Mutating a minibinder against a Halomonas anti-anti-sigma factor

The target is an anti-anti-sigma factor from Halomonas.

Target sequence: MTRLLSLSQLSLKASQNTLCVTGDVGMDAAAELAAAGKKWLQATEQRDVAFDFNGVHKASSAVISVLFEWMRTCQSRSITVNAVTLSAPLERLALLSEIESLIHPPTLAR

Starting binder sequence: MSARRARRIIALVLIMAPGPSPPPPEVVEFYRERFEDPEVSRLMEQMEGLSPERLRELARKVDEEIEEIETEEDLERLAESLLRIIRRAQ

Co-folded model of the target and the binder:
Amino acid sequence: MTRLLSLSQLSLKASQNTLCVTGDVGMDAAAELAAAGKKWLQATEQRDVAFDFNGVHKASSAVISVLFEWMRTCQSRSITVNAVTLSAPLERLALLSEIESLIHPPTLAR
Amino acid sequence: MSARRARRIIALVLIMAPGPSPPPPEVVEFYRERFEDPEVSRLMEQMEGLSPERLRELARKVDEEIEEIETEEDLERLAESLLRIIRRAQ
């Protein structure tokens, strides 16, 4: 387990193939969170990864932008995203934004 | 405005406004094809022309209000507020 980012309001850790986010992802922290996960994804030798947002208990639109940046990084490096786990408030946000099909099926359908 | 259209406007803002980077083009096309709504397509074009400051304003508005939504009227009110911000573009 490796700590990639540690702020007063949120942390990012890598546990084997999983990026785990805990805390509040506000707009001020979103850029640092996106960059820290991108850096790990660019350096990793893992070919399969997962994103775990179960520790994020406030709905925040910034999580969507972080998720897209990490997924695009994975696509550019041919890394498979095996799972995206969302907390209950983030699942509600995903339903309202209709992004569920983007997180469950591969983002490249053809 | 219907609740369905309000949800789509909110979805558009959630996809296009936040973050350090614009959404990937394939995501934008996925939503354009999925909604098949000329008004949504026009709003996507308008949002592509917005300044980063205006995009942050939209994201902030959604984040402030999204957890307070309880009714379809709440969705419609938020969507109207978002449209006002988009249409104030200079």

All structures and binding effects described here are computed predictions, with none measured in a laboratory.

Step 1 makes Ile66Val in helix 4 of the binder, and the result scores above the starting design. Valine is one carbon smaller than isoleucine but still rests against the target's Leu93 and Leu96. Elsewhere, binder Leu14 reaches target Leu96, binder Pro20 meets target Ala30, and the backbone of binder Ser21 hydrogen-bonds to target Ser65, while binder Ile69 loses its backbone bond to target Arg92. The smaller side chain may let the binder settle differently. Val66 is carried forward.

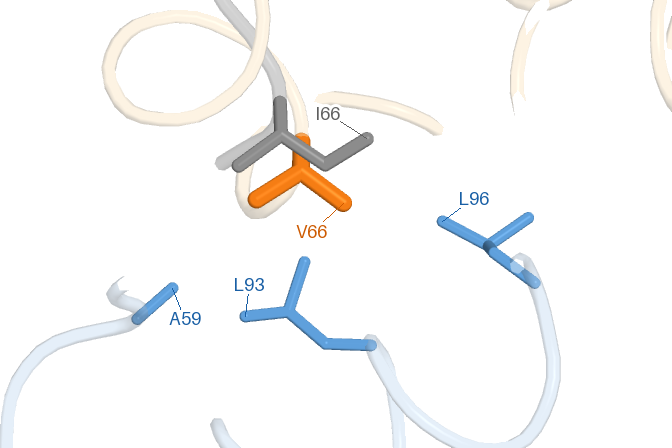
Ile66Val beside target Ala59, Leu93 and Leu96, with the old side chain in gray, the new one in orange and target residues in blue. Throughout, dashed lines are the polar contacts of just the one model drawn; the description keeps to bonds found in a majority of the models.

Step 2, Ile10Leu in helix 1, is expected to hurt. Isoleucine has no lasting contact with the target, whereas leucine reaches its Leu96 and Ser97, and binder Arg7 meets target Glu98. In exchange, binder Leu14, Ile15 and Gly19 lose their respective contacts with target Leu96, Phe68 and Ser65. The new packing seems to cost more than it adds in this sequence, and the mutation is dropped.

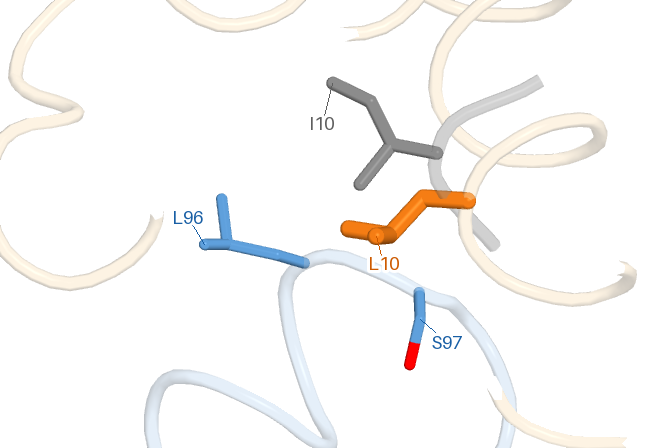
Ile10Leu beside target Leu96 and Ser97.

Step 3 combines Gly19Ala/Asp63Tyr and is far less likely to bind, by the model. In the best design so far, the loop backbone at Gly19 hydrogen-bonds to target Ser65, while Asp63 in helix 4 lies against target Ser60 and bonds to the side chain and backbone of Ser61. The mutant cannot be placed reliably on the target. A bulky tyrosine probably cannot reproduce the aspartate's bonds, though alanine could also restrict the loop.

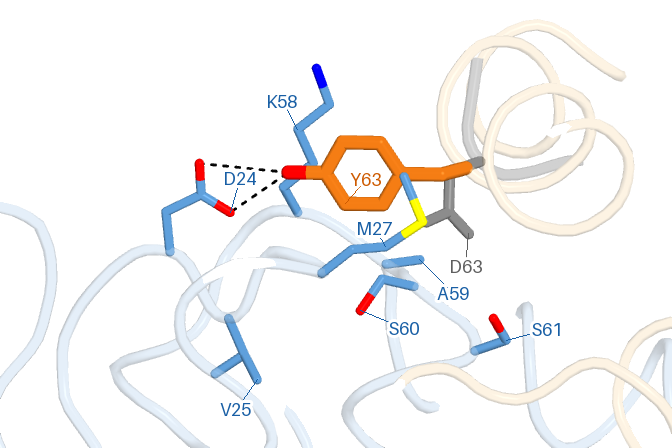
Asp63Tyr among target residues including Met27, Ala59, Ser60 and Ser61.

In step 4, Ala11Val/Ser21Asp scores far below the best design so far. Valine in helix 1 touches target Ser97 just as alanine does. In the loop, Ser21 hydrogen-bonds to target Ser65 and Glu69, but aspartate gives up those bonds and sets a negative charge near that glutamate. Bonds from binder Gly19 to target Ser65 and from binder Tyr31 to target Ile99 also disappear. Charge repulsion is a plausible cause, although the mutations are not tested separately.

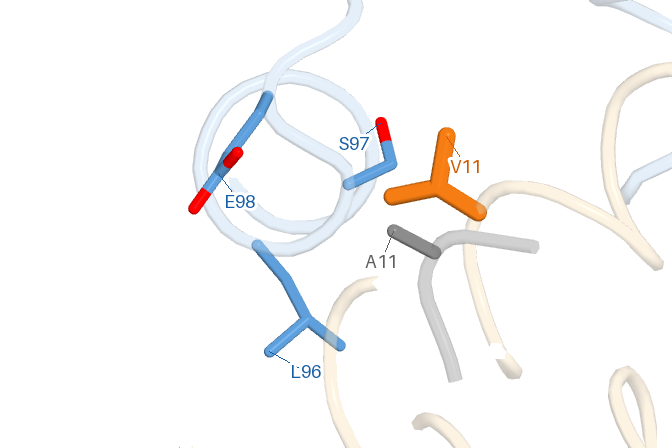
Ala11Val beside target Leu96, Ser97 and Glu98.

Step 5 puts Tyr31Phe/Phe35Ala into helix 2 and scores about level with the best design so far. Without its hydroxyl, residue 31 no longer bonds to the target backbone from Ser97 to Ile99, and Ala35 loses the phenylalanine's contact with target Glu98. That glutamate exchanges its salt bridge with binder Arg34 for one with binder Arg8 and also meets binder Ala11, which may offset the losses. Neither mutation is kept.

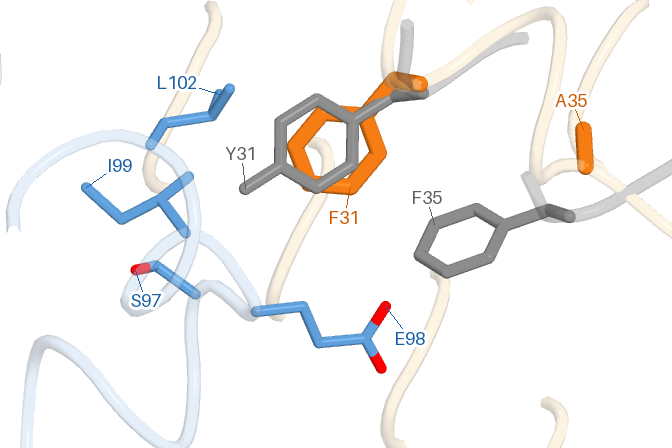
Tyr31Phe/Phe35Ala with target Ser97, Glu98, Ile99 and Leu102.

Step 6, Leu14Tyr/Pro18Ser/Phe30Tyr, is expected to hurt badly. Beforehand, Leu14 nestles among target Ile64, Leu93, Leu96 and Ser97, Pro18 touches target Ser61, and Phe30 leans on target Leu102. Afterward, the model finds no dependable arrangement of the complex, so there are no new contacts to interpret. Tyrosine may be too large and polar for the pocket around residue 14, but any of the mutations could contribute.

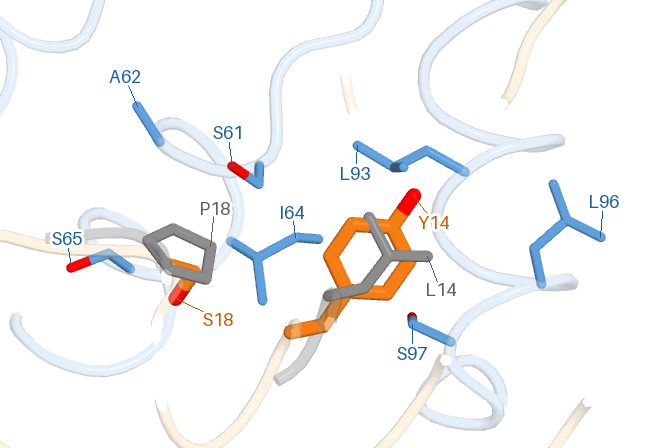
Leu14Tyr/Pro18Ser with target residues including Ser61, Ile64, Leu93 and Leu96.

Step 7 tests Phe30Gln alone, which scores far below the best design so far. Glutamine still touches target Leu102, though it offers less nonpolar surface than the ring. Helix 1 shifts its contacts, with binder Arg7, Ile10 and Leu14 gaining target Glu98, Ser97 and Ile99, respectively. Meanwhile, binder Leu14, Gly19 and Pro20 let go of target Leu96, Ser65 and Ala30. This mix of gains and losses does not clearly explain so large a drop.

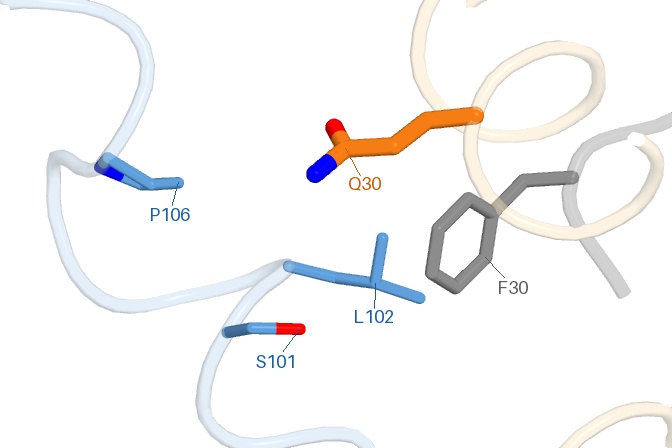
Phe30Gln near target Ser101, Leu102 and Pro106.

With Pro18Tyr/Glu67Trp in step 8, the model finds binding much less likely. Tyr18 extends beyond proline's contact with target Ser61 to Met27 and Ala62, and its backbone bonds to target Ser65. Trp67 in helix 4 adds target Pro89 but loses glutamate's hydrogen bond to the backbone of target Ala59. Binder Gly19 also loses its bond to target Ser65. The added bulk may not repay the lost bonds and the loop rigidity that proline supplies.

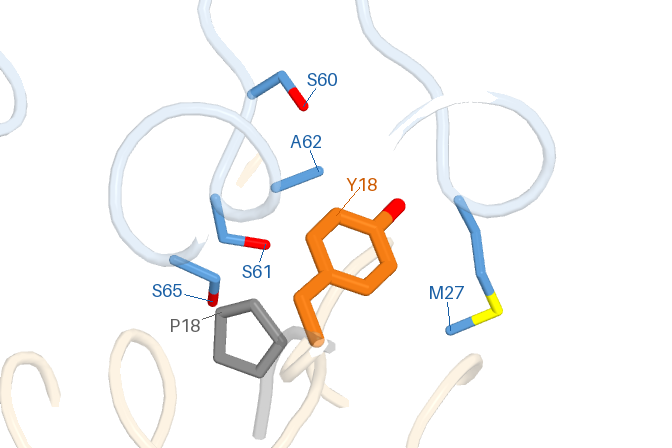
Pro18Tyr with target Met27, Ser60, Ser61, Ala62 and Ser65.

Step 9 introduces Ile15Glu/Phe30Glu, a pair expected to hurt greatly. Ile15 in helix 1 sits against target Phe68 and Ile99, whereas glutamate leaves them and only grazes target Ser97. Glu30 stays on target Leu102. Binder Pro23 and Val27 pick up target Phe68 and Leu102, respectively, without rescuing the design. A likely problem is the cost of drawing charged groups out of water beside a hydrophobic patch.

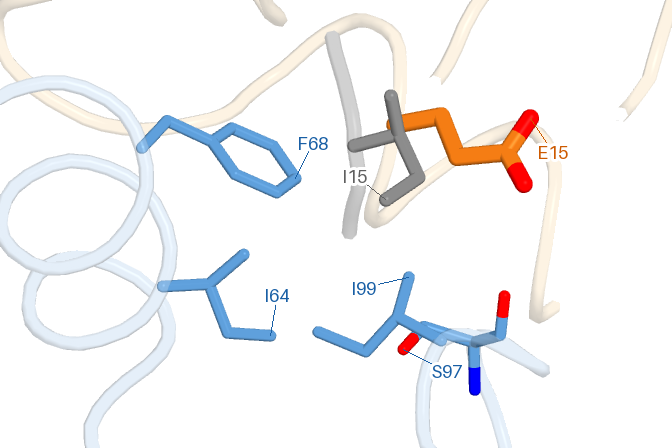
Ile15Glu near target Ile64, Phe68, Ser97 and Ile99.

Step 10, Ala11Phe/Pro18Gln/Gly19Arg, scores far below the best design so far. Residue 11 moves from target Ser97 to Ile99 and Leu102, and Gln18 adds a hydrogen bond to target Ser61. Arg19, however, finds no stable partner and loses glycine's backbone bond to target Ser65. Binder Ser21 loses its bond to the same serine, as does binder Tyr31 to target Ile99. Replacing neighboring proline and glycine may reshape the loop, though the larger residue 11 could also matter.

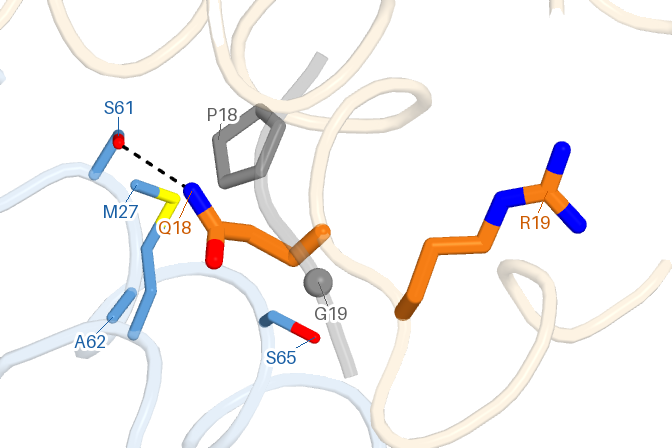
Pro18Gln/Gly19Arg beside target Met27, Ser61, Ala62 and Ser65.

In step 11, Leu14Phe/Glu67Phe makes the design far less likely to bind, by the model. Phe14 keeps target Leu93 and Ser97 and gains Ser61, but loses leucine's contacts with target Ile64 and Leu96. Phe67 reaches target Pro89 while giving up the backbone bond to target Ala59. Binder Gly19 and Ser21 also release target Ser65, although binder Ile69 regains target Arg92. Flat rings may fit these sites less well than the branched leucine and hydrogen-bonding glutamate.

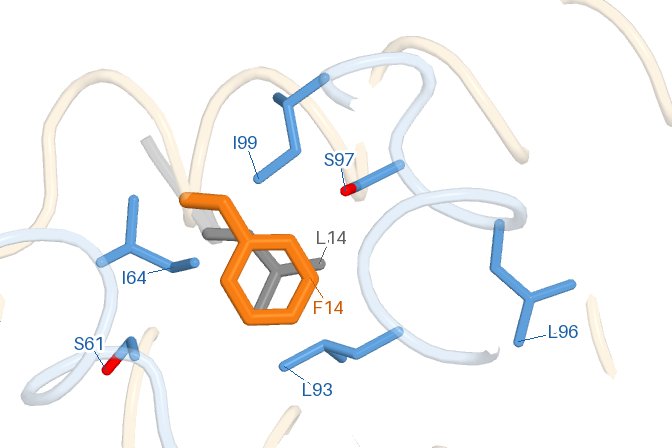
Leu14Phe among target Ser61, Ile64, Leu93, Leu96, Ser97 and Ile99.

Step 12 brings together Ile10Leu/Phe30Gln/Arg34Glu, and the combination is expected to help. Leu10 gains target Leu96 and Ser97, and Gln30 stays against target Leu102. In helix 2, residue 34 trades a salt bridge with target Glu98 for a hydrogen bond to target Ser101. Binder Arg7, Leu14 and Ile15 gain target Glu98, Ile99 and Leu102, respectively, while the contacts lost in step 7 are lost again.

Ile10Leu and Phe30Gln each score lower alone, so their effects depend on context. Glu34 may support an arrangement that suits them, but it cannot take sole credit because the pair is never tested without it. All three mutations join Val66 in the best design so far.

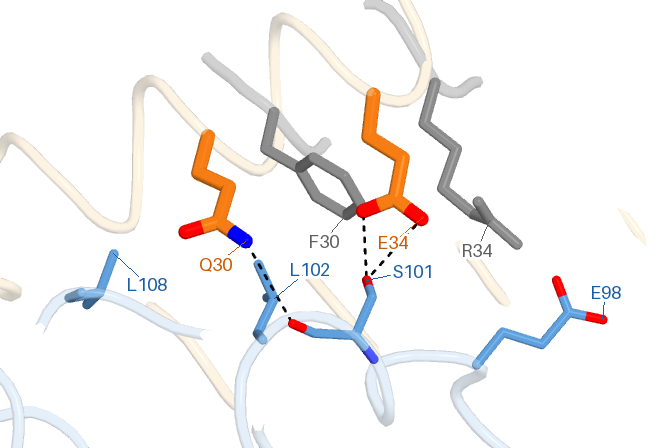
Phe30Gln/Arg34Glu with target Glu98, Ser101, Leu102 and Leu108.

Step 13, Pro20Val/Pro24Ala/Glu67Leu, scores below that design. In the loop, residue 20 moves from target Ala31 to Ala30 and Ser65, bonding to the serine through its backbone. Pro24 lies against target Phe68 and Arg72, but alanine only brushes the arginine. Leu67 adds target Pro89 and Arg92 yet loses the hydrogen bond to target Ala59. Losing that bond, the packing at residue 24 or the stiffness of the prolines could each contribute.

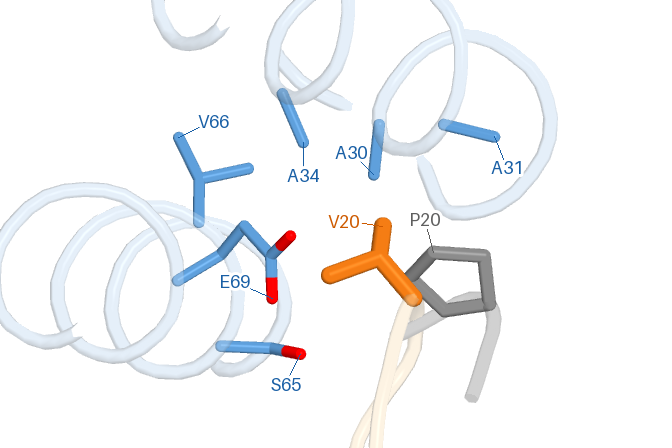
Pro20Val near target residues including Ala30, Ala31 and Ser65.

Step 14 restores the original helix 4 residue with Val66Ile, which is expected to make little difference. Valine now touches only target Leu93, while isoleucine adds target Leu96 and a backbone hydrogen bond to target Arg92. These extra contacts bring no clear gain, and valine's advantage in step 1 appears to depend on the surrounding sequence. Val66 stays.

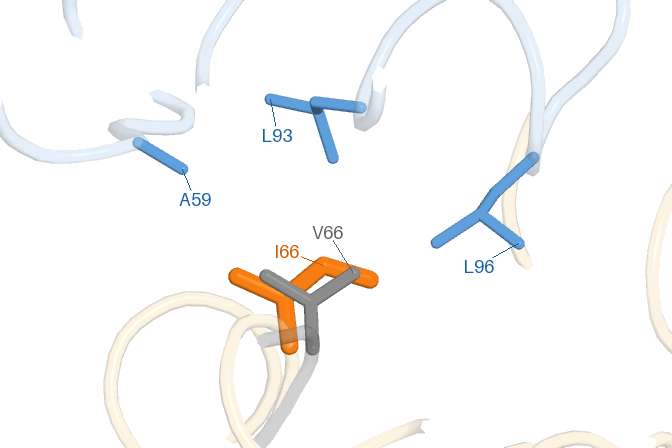
Val66Ile beside target Ala59, Leu93 and Leu96.

Step 15 tries Gln30Lys/Ala59Pro and is less likely to bind, by the model. Lysine keeps glutamine's contact with target Leu102, but neighboring binder Tyr31 loses its own. Binder Ala59 only skims target Met27 and Ser61, and proline sits more fully against the methionine. However, proline lacks the backbone hydrogen that a helix normally uses for bonding, so it may strain helix 4. Its effect cannot be separated from the lysine's.

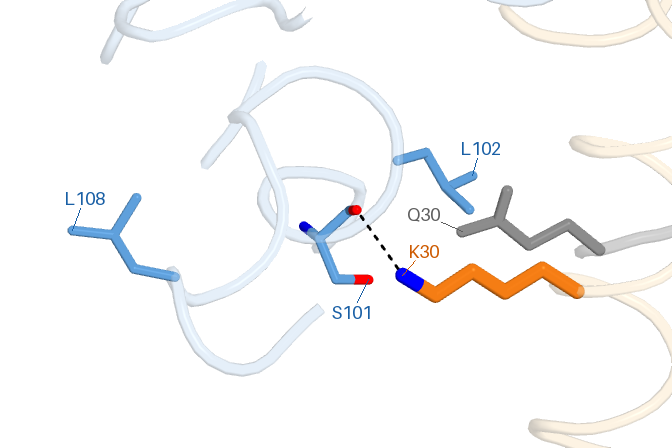
Gln30Lys near target Ser101, Leu102 and Leu108.

In step 16, Ser21Gly/Val27Ile scores above the best design so far. By now Ser21 makes only a glancing contact with target Glu69, so glycine sacrifices little by having no regular partner. Ile27 in helix 2 meets target Phe68 as valine does, and binder Pro18 gains target Ser65. A more flexible loop, a fuller fit against the aromatic ring, or both may be responsible. Both mutations are carried forward.

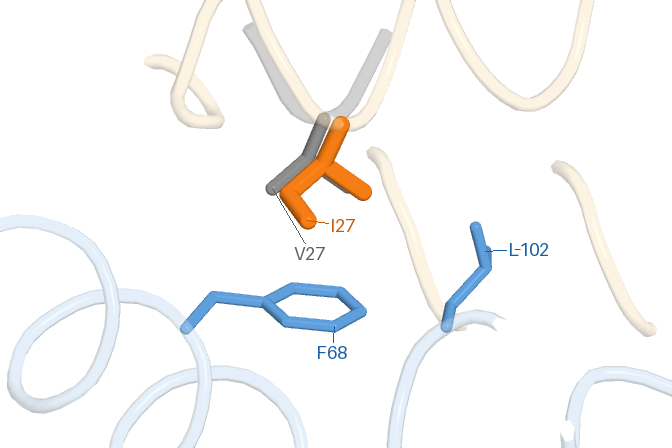
Val27Ile beside target Phe68 and Leu102.

Step 17 places Arg56Ser/Val66Lys/Glu67Ser in helix 4 and is expected to hurt severely. Residue 56 loses a faint contact with target Met27. Lys66 leaves target Leu93 and takes over the bond to the backbone of target Ala59, while Ser67 makes no lasting contact. New contacts with target Gln75, Leu96 and Ser101 appear elsewhere, and binder Pro20 leaves target Ala31. Replacing a hydrophobic contact at residue 66 with a charged side chain plausibly contributes, and the set is discarded.

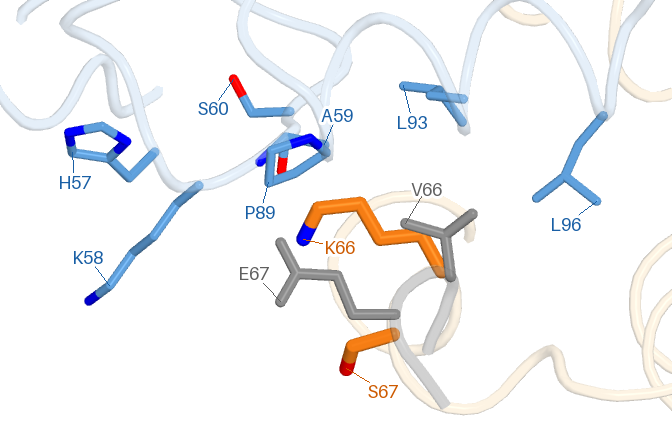
Val66Lys/Glu67Ser with target residues including Ala59, Pro89, Leu93 and Leu96.

The best design overall comes from step 16 and carries Ile10Leu/Ser21Gly/Val27Ile/Phe30Gln/Arg34Glu/Ile66Val. It scores far above the starting design, and its interface is predicted with confidence.

Final binder sequence: MSARRARRILALVLIMAPGPGPPPPEIVEQYREEFEDPEVSRLMEQMEGLSPERLRELARKVDEEVEEIETEEDLERLAESLLRIIRRAQ

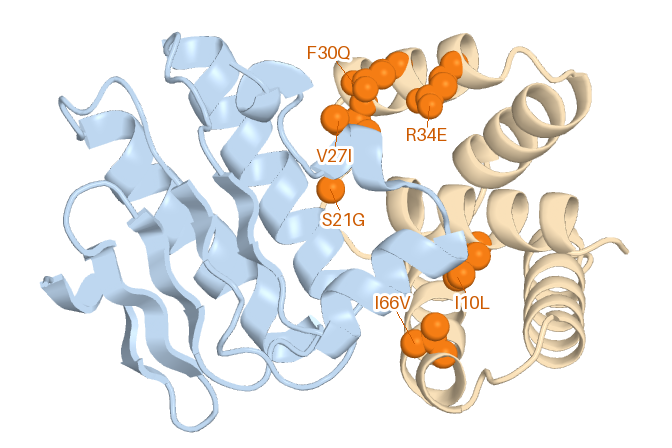
The whole final complex, with the target in pale blue, the binder in pale orange and side chains that differ from the start as orange spheres.

The predictions favor a binder that covers the target's hydrophobic surface with aliphatic side chains of moderate size. Binder Leu10, Leu14 and Val66 together cover target Leu93, Leu96 and Ile99, and isoleucine does about as well at position 66 in the later design. Binder Ile15, Pro24 and Ile27 gather around target Phe68, while binder Ile15, Gln30 and Tyr31 meet target Leu102. Leu10 and Gln30 are favored only in the combination that includes Glu34, so the three are best treated as a set.

Around this surface, the favored design has polar side chains with specific partners: binder Asp63 with target Ser61, binder Glu67 with the backbone of target Ala59, binder Glu34 with target Ser101, and binder Arg7 with target Glu98. Its loop has prolines at 18, 20 and 24 and glycines at 19 and 21.

The predictions disfavor binders with aromatic rings at 14 or 63, charges at 15 or 66, an aspartate at 21 beside target Glu69, a proline at 59, or replacements for Pro18, Gly19 or Glu67. These warnings come from combined mutations, so each is an inference. Several of those designs gain contacts and still score lower, which argues against adding bulk at the expense of existing hydrogen bonds and hydrophobic fit.